Researcher: The target is a cyanobacterial-group DUF962 domain-containing protein: MDSIASEETQVSARDNLVQHLRYYKSKHRSRGCKITHMIGIPMIVLAWLSLPFSRKAFFQLHTGGWILQFIGHFVFEHNKPVILEVRDPKTVVSALIFVCEEWRRLLNGEDL

The starting nanobody, numbered sequentially along its chain, is: QVQLVESGGGLVQPGGSLRLSCAASGIDLAYYDAGWYRQAPGKQRELVARSREDGYIKYADSVKGRFTISRDNDKSTVYLQMNSLKPEDTAVYYCNILDTTLGLIGDTESWGQGTQVTVSS

Predicted starting complex, target first:
């Protein structure tokens, strides 16, 4: 009983993430939007990692990372950032998965 | 649950053509990478052609210019048009459907049972 319920719960949670990630990907189709996020999101990750050591580094990386993402959306994709359209914590997970996958594609010589 | 049914294989003379089909039921193919692999007797399974969900297509060097992968997402069907067939193209051809949405943390992959292609005079 417990293992069957756990499997059903995990399948539903996985399906919800898949659906959100497909939505997230649909909002980041242009090459420029992808590239700005491939740089900007790691900058935000580094910002949070640097916070215990330097508030200046946190502020610079965090602000710069967000500016790059907004440039990607407003200049290249001509849409609004997903975080402004939906308030869903899956957006953070989706962004991380998305950037990892786009870096993998680039490093393997595939088109973005 | 994904089900893959390949068809279109058979015996053909060198220089001939075949068109393979892979009907993928139970999914919306628009969200999936689709591909064709082949395995000749005594050899490892190798990529023939892959169509990414966003339209990127990759071919094995040995089939470039002769084979064309295509898809009809409305019919959930993937095709492989094989022209100018050679005896070395003889193999079992497998359809492959891959959901890469979750990337490294959760790719899901499905294979067909395979269809035999034999190129012989």
């Amino acid at each position: 009983m417990d293992s069957i319920a756990s499997e059903e719960t995990q399948v539903s949670a996985r399906d919800n993430l898949v659906q959100h990630l497909r939505y997230y990907k649909s909002k980041h189709r242009s090459r420029g939007c992808k590239i700005t996020h491939m740089i900007g999101i790691p900058m935000i990750v580094l910002a949070w990692l640097s916070l215990p050591f330097s508030r200046k580094a946190f502020f610079q990386l965090h602000t710069g990372g967000w500016i790059l993402q907004f440039i990607g959306h407003f200049v290249f994709e001509h849409n609004k950032p997903v975080i402004l359209e939906v308030r869903d914590p899956k957006t953070v997970v989706s962004a991380l998965i998305f950037v990892c996958e786009e870096w993998r594609r680039l490093l393997n010589g595939e088109d973005l | 649950q994904v089900q893959l049914v390949e068809s279109g294989g058979g015996l053909v003379q060198p220089g001939g053509s075949l068109r393979l089909s892979c009907a993928a039921s139970g999914i919306d193919l628009a969200y999936y990478d689709a591909g064709w692999y082949r395995q000749a007797p005594g050899k490892q399974r190798e990529l023939v052609a892959r169509s990414r969900e966003d339209g990127y297509i990759k071919y094995a060097d040995s089939v470039k210019g002769r084979f064309t992968i295509s898809r009809d997402n409305d019919k959930s069907t993937v095709y492989l048009q094989m022209n100018s067939l050679k005896p070395e193209d003889t193999a079992v051809y497998y359809c492959n459907i891959l959901d890469t949405t979750l990337g490294l943390i959760g790719d899901t992959e499905s294979w067909g049972q395979g269809t035999q292609v034999t190129v012989s005079s």

Where does it sit?

Modeller: On a largely basic site, including target R14, R22, K25, R29, K34, R104 and R105, with hydrophobic L17, V18, L21 and I97. CDR3 covers the hydrophobic residues, while CDR2 reaches the target's C-terminal tail. Every structure and binding outcome here is computed, not measured.

Researcher: What does Y31R+T101S do to the binder?

Modeller: Predicted affinity is far lower, with no reliable pose. Y31 in CDR1 lay against target R22, where arginine may be repelled. T101 in CDR3 touched target V18 and L21, and serine lacks its methyl group. Either could be responsible.

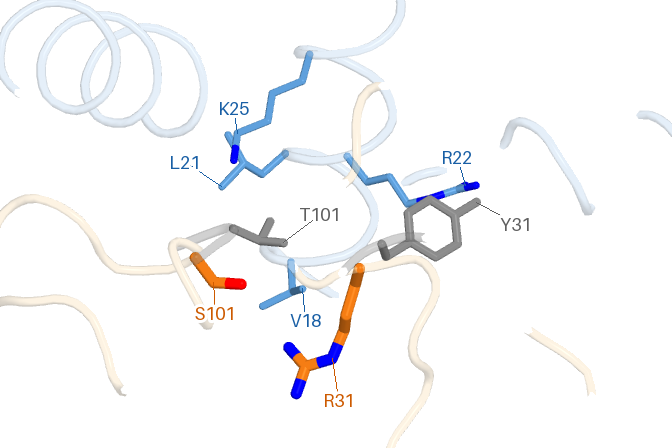
Y31R+T101S near target V18, L21, R22 and K25, with old side chains gray, new ones orange and target residues blue. Dashes in these pictures mark polar contacts in a single prediction; the discussion ignores those that don't recur across predictions.

Researcher: And Y31L+T100S?

Modeller: It is expected to hurt badly, leaving the placement uncertain. T100 only grazed the target, so losing the ring against target R22 is the likelier cause, though unproven.

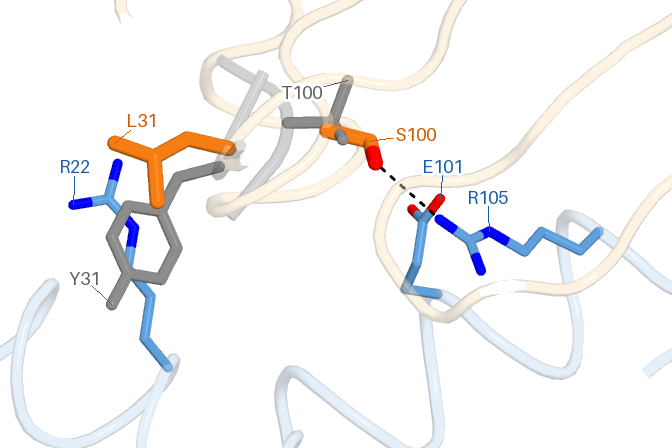
Y31L+T100S near target R22, E101 and R105.

Researcher: What about L102F+G103S in CDR3?

Modeller: This is predicted to be advantageous and becomes the current lead. L102 touched target R14, L17 and V18, whereas phenylalanine settles on L21 and I97, a suitably hydrophobic surface. G103 made little contact; serine rests against target E101 and forms backbone hydrogen bonds with E101 and R104. CDR2 also gains a salt bridge to target R29 and loses one to E110. Neither substitution can take sole credit.

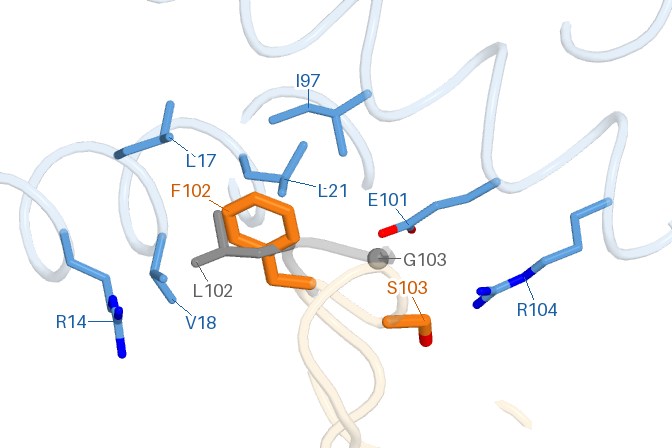
L102F+G103S among target R14, L17, V18, L21, I97, E101 and R104.

Researcher: How does R52L in CDR2 fare?

Modeller: Predicted affinity is much lower, and no dependable complex emerges. Although close to the positive target K34 and R105, arginine hydrogen-bonded to the backbone of target D111 and L112. Leucine's side chain cannot, which probably outweighs any relief from repulsion.

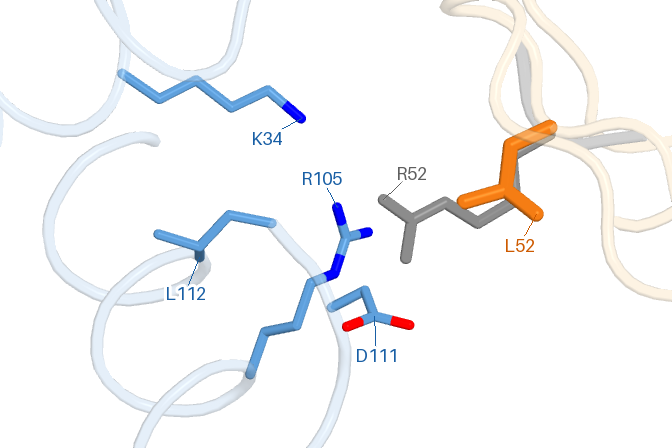
R52L, laid onto the earlier pose, near target K34, R105, D111 and L112.

Researcher: And F102N?

Modeller: It is predicted to be severely damaging, with no trustworthy pose. A small polar amide presumably cannot replace the ring covering target L21 and I97.

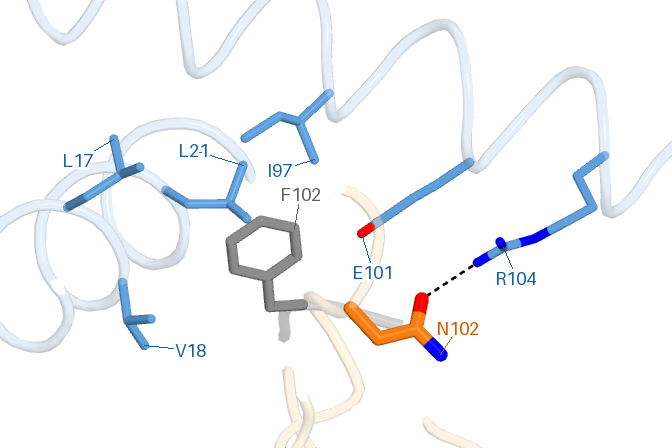
F102N near target L17, V18, L21 and I97.

Researcher: What follows from Y31W+F102A?

Modeller: Far lower predicted affinity and an unresolved binding position. Alanine gives up most of the surface that met target L21 and I97, while tryptophan adds bulk beside R22. Their effects cannot be separated.

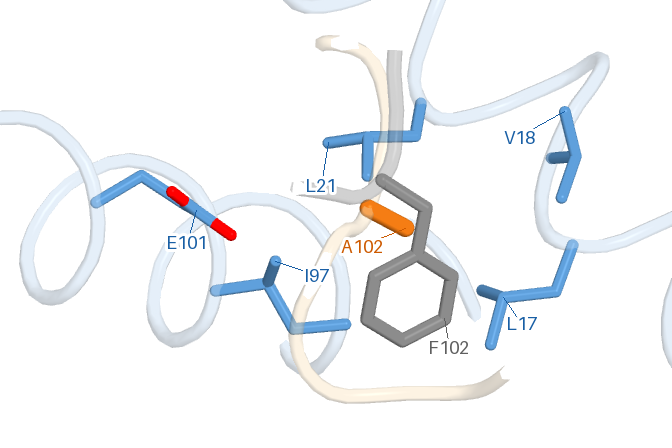
F102A near target L17, V18, L21 and I97.

Researcher: How about D54E+F102Y?

Modeller: The pair is expected to hurt greatly, and the pose becomes unreliable. D54 in CDR2 formed a salt bridge with target K34, which a longer acid might misalign. Tyrosine may instead be at fault, bringing a hydroxyl to a hydrophobic patch.

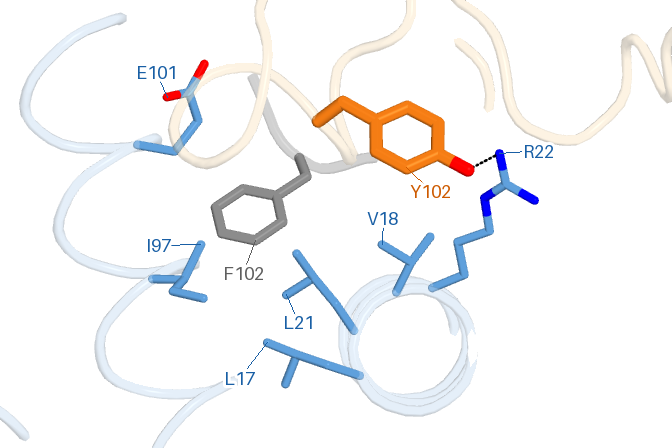
F102Y near target V18, L21, R22 and I97.

Researcher: And Y56H+S103T?

Modeller: It is predicted to be strongly damaging. In CDR2, histidine trades tyrosine's hydrogen bond to target D111 for one to the L112 backbone. Threonine still touches target R104 but loses the backbone bond to it. Binder R52 and L104 each lose a hydrogen bond too, so the added methyl or shorter ring may disturb a wider network.

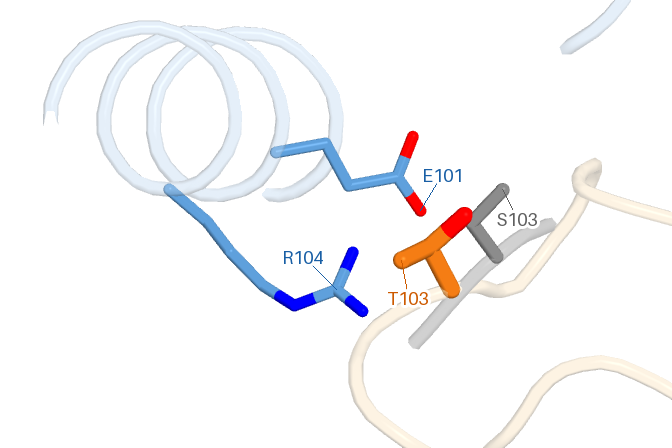
S103T beside target E101 and R104.

Researcher: What does L104W do?

Modeller: Predicted affinity is far lower, with no credible placement. This CDR3 leucine fitted against target I97, C100 and E101, where an indole is probably too large.

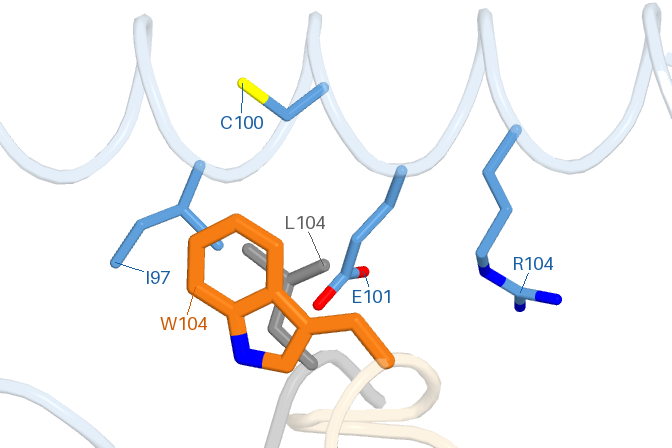
L104W near target I97, C100, E101 and R104.

Researcher: What about A30D in CDR1?

Modeller: It is expected to help, and joins the current lead. Alanine scarcely reached target R29; aspartate makes a salt bridge and a backbone hydrogen bond with it. This substitution comes alone, and complementary charge plausibly explains the gain.

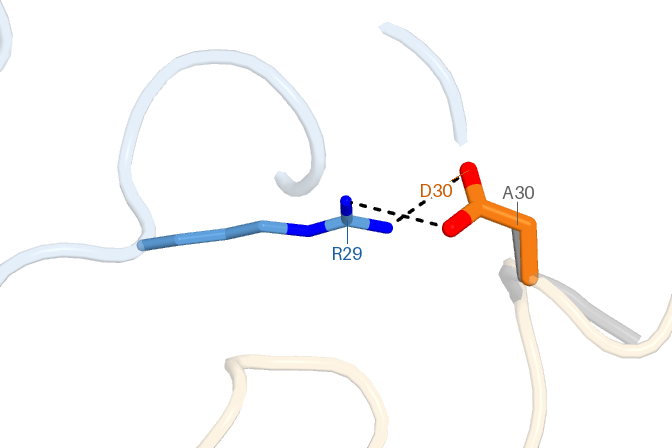
A30D beside target R29.

Researcher: And Y31M+L104Y?

Modeller: The prediction is of severe damage, without a settled pose. Methionine removes the ring against target R22, and tyrosine may crowd I97 and E101, as suspected for tryptophan.

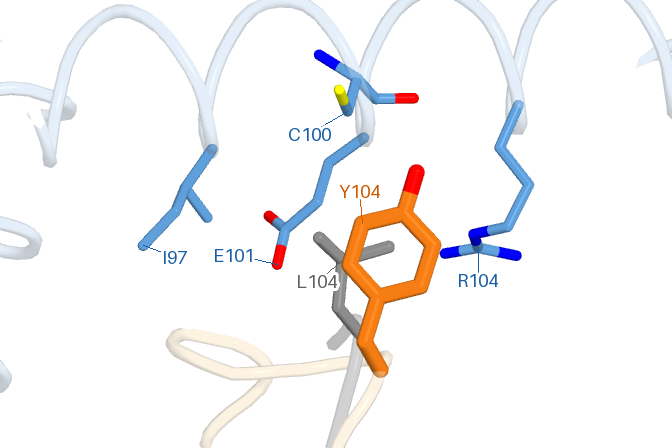
L104Y near target I97, C100, E101 and R104.

Researcher: How does F102G+S103P fare?

Modeller: Predicted affinity is much lower and the docking uncertain. Glycine leaves no side chain for target L21 and I97. Proline restricts the loop and lacks a backbone NH, which could disrupt serine's bonds with target E101 and R104.

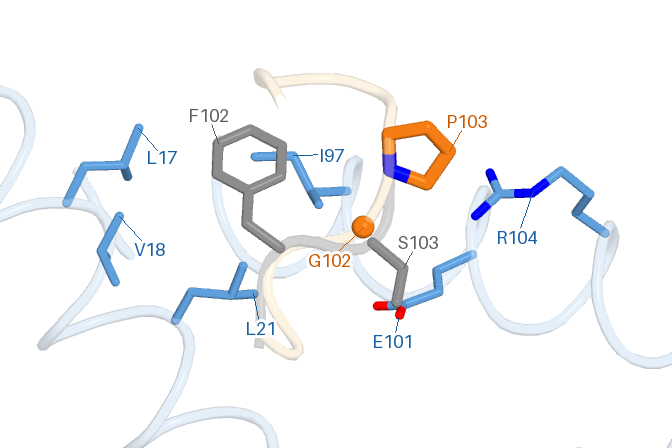
F102G+S103P near target L21, I97, E101 and R104.

Researcher: Next, Y56K+F102H?

Modeller: That is expected to hurt considerably, with no convincing complex. Lysine replaces the ring against target D111, and histidine offers L21 and I97 a smaller, more polar ring. Either change could account for it.

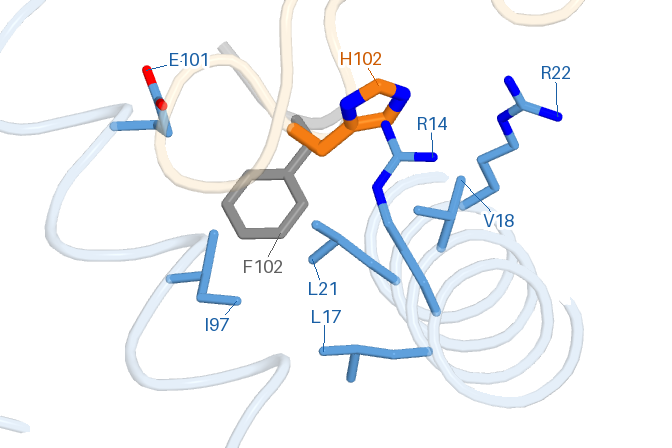
F102H near target L17, V18, L21 and I97.

Researcher: And Y31L+S103H?

Modeller: It is predicted to be very damaging, and no reliable pose is found. The ring against target R22 goes, and histidine may not fit where serine nestled against target E101.

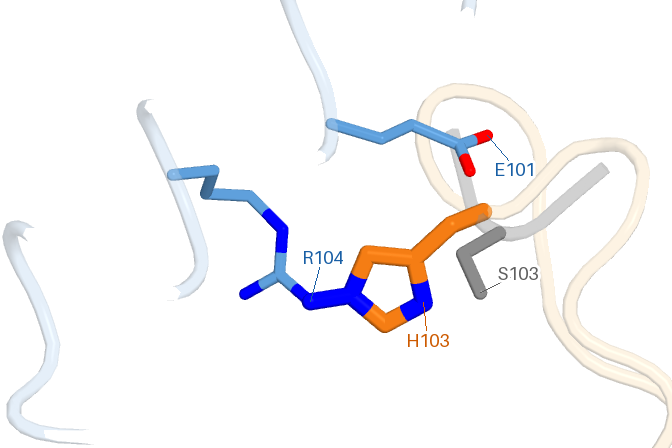
S103H beside target E101 and R104.

Researcher: What about S103K+L104K?

Modeller: Predicted affinity is far lower, with the placement in doubt. Target E101 might attract lysine, but R104 is also nearby, and a charged residue is probably a poor replacement for leucine against target I97.

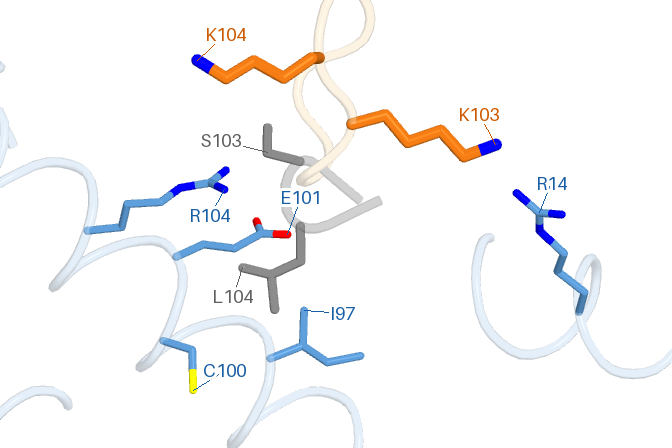
S103K+L104K, laid onto the earlier pose, near target R14, I97, C100, E101 and R104.

Researcher: And T101L+F102L?

Modeller: These are expected to hurt badly, leaving no dependable pose. T101 touched target L21 and hydrogen-bonded to R22 and K25; leucine adds bulk and has no hydroxyl. The starting design accommodated L102, which casts some suspicion on T101L.

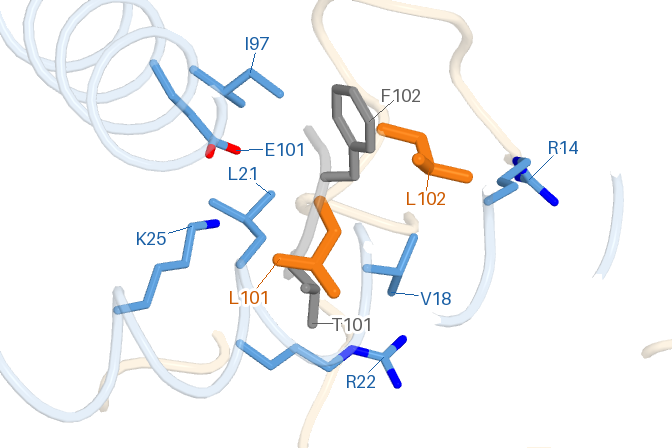
T101L+F102L near target V18, L21, R22, K25 and I97.

Researcher: What does E53W+L104I do?

Modeller: It is predicted to be tolerated, with about the same affinity, so the current lead stays. In CDR2, tryptophan exchanges the salt bridge to target R29 for packing against K25, R29 and K34. Isoleucine keeps target E101 but loses I97, while binder F102 gains target L17. Gains and losses may cancel.

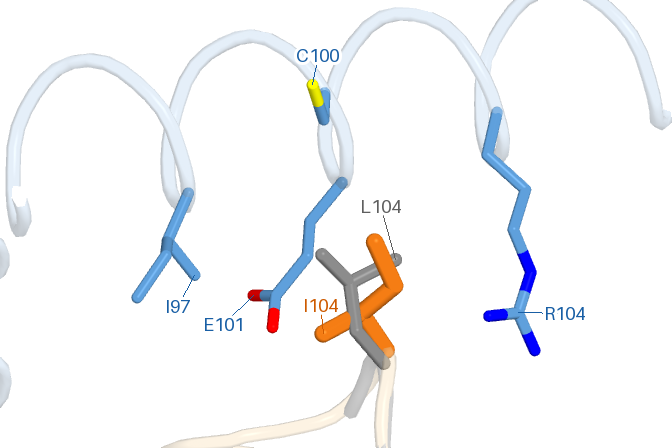
L104I near target I97, C100, E101 and R104.

Researcher: And E53W+Y56R?

Modeller: Predicted affinity is higher, and both enter the current lead. Tryptophan lies along target K25 and R29, whose long side chains suit an aromatic face. Arginine gives up target D111, hydrogen-bonds to the R29 and L112 backbones and packs against R31, despite the positive charges of R31 and K34. Binder Y31 also gains target S26. The previous round hints that R56 matters, but it is never tested alone.

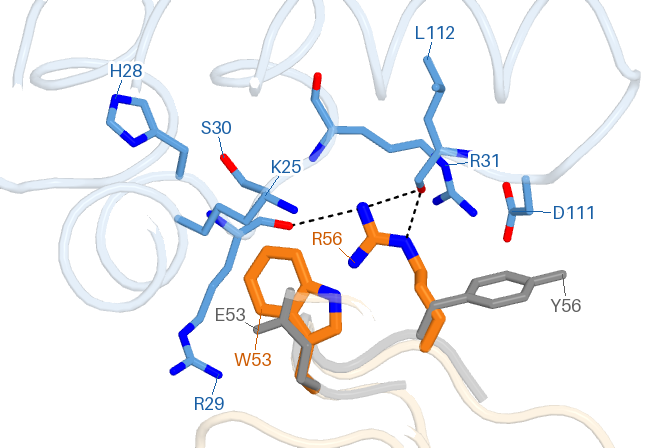
E53W+Y56R near target K25, R29, R31, D111 and L112.

Researcher: What about W53E+F102L?

Modeller: This is expected to hurt, though a pose persists. Glutamate restores the salt bridge to target R29 but loses the packing on K25 and R29. Leucine reaches target V18, L21 and I97, while binder L104 loses I97. The larger rings may fill the interface better, though their contributions are not separated.

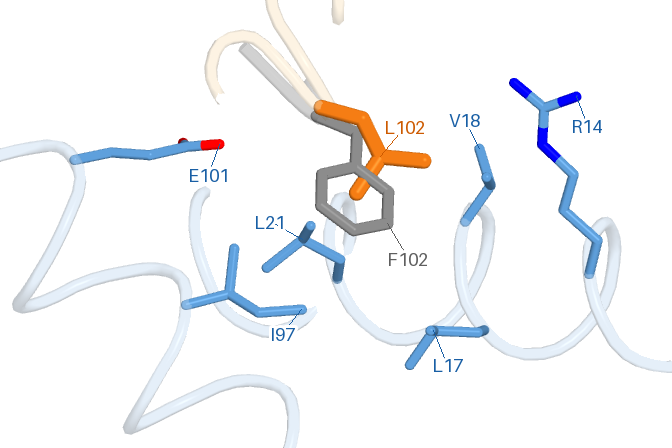
F102L near target V18, L21 and I97.

Researcher: Which design is best overall?

Modeller: The one carrying A30D+E53W+Y56R+L102F+G103S, with a confidently modelled interface and far higher predicted affinity than the start: QVQLVESGGGLVQPGGSLRLSCAASGIDLDYYDAGWYRQAPGKQRELVARSRWDGRIKYADSVKGRFTISRDNDKSTVYLQMNSLKPEDTAVYYCNILDTTFSLIGDTESWGQGTQVTVSS

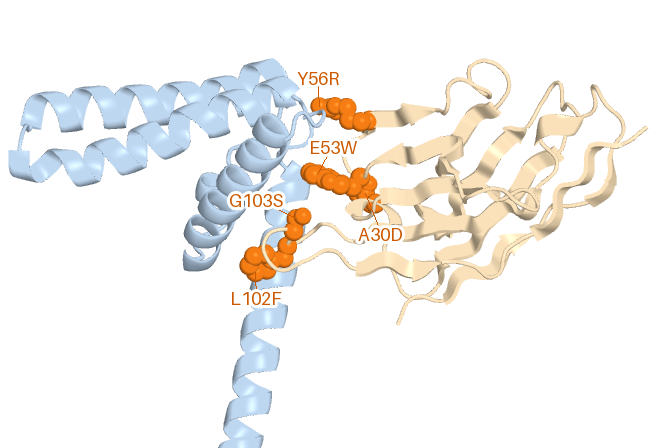
The final complex, with the target pale blue, the binder pale orange and side chains that differ from the start as orange spheres.

Researcher: What does this target want from a binder?

Modeller: The predictions favor a closely fitted CDR3: hydrophobic F102 over target L21 and I97, medium-sized aliphatic L104 beside it, and small polar T101 and S103 hydrogen-bonding to the helices.

Around that core, they favor acids facing the target's positive charges: binder D30 with R29, D54 with K34 and the unvaried D99 with R22. Binder Y31 and W53 lay aromatic rings along basic side chains, while R52 and R56 bond to the backbone of the target's loop and tail.

They argue against removing R52, placing small or polar residues at binder position 102, enlarging 103, or putting large aromatics at 104. Every variant replacing Y31 or T101 also fares poorly, but each carries a second substitution, so those preferences are less certain.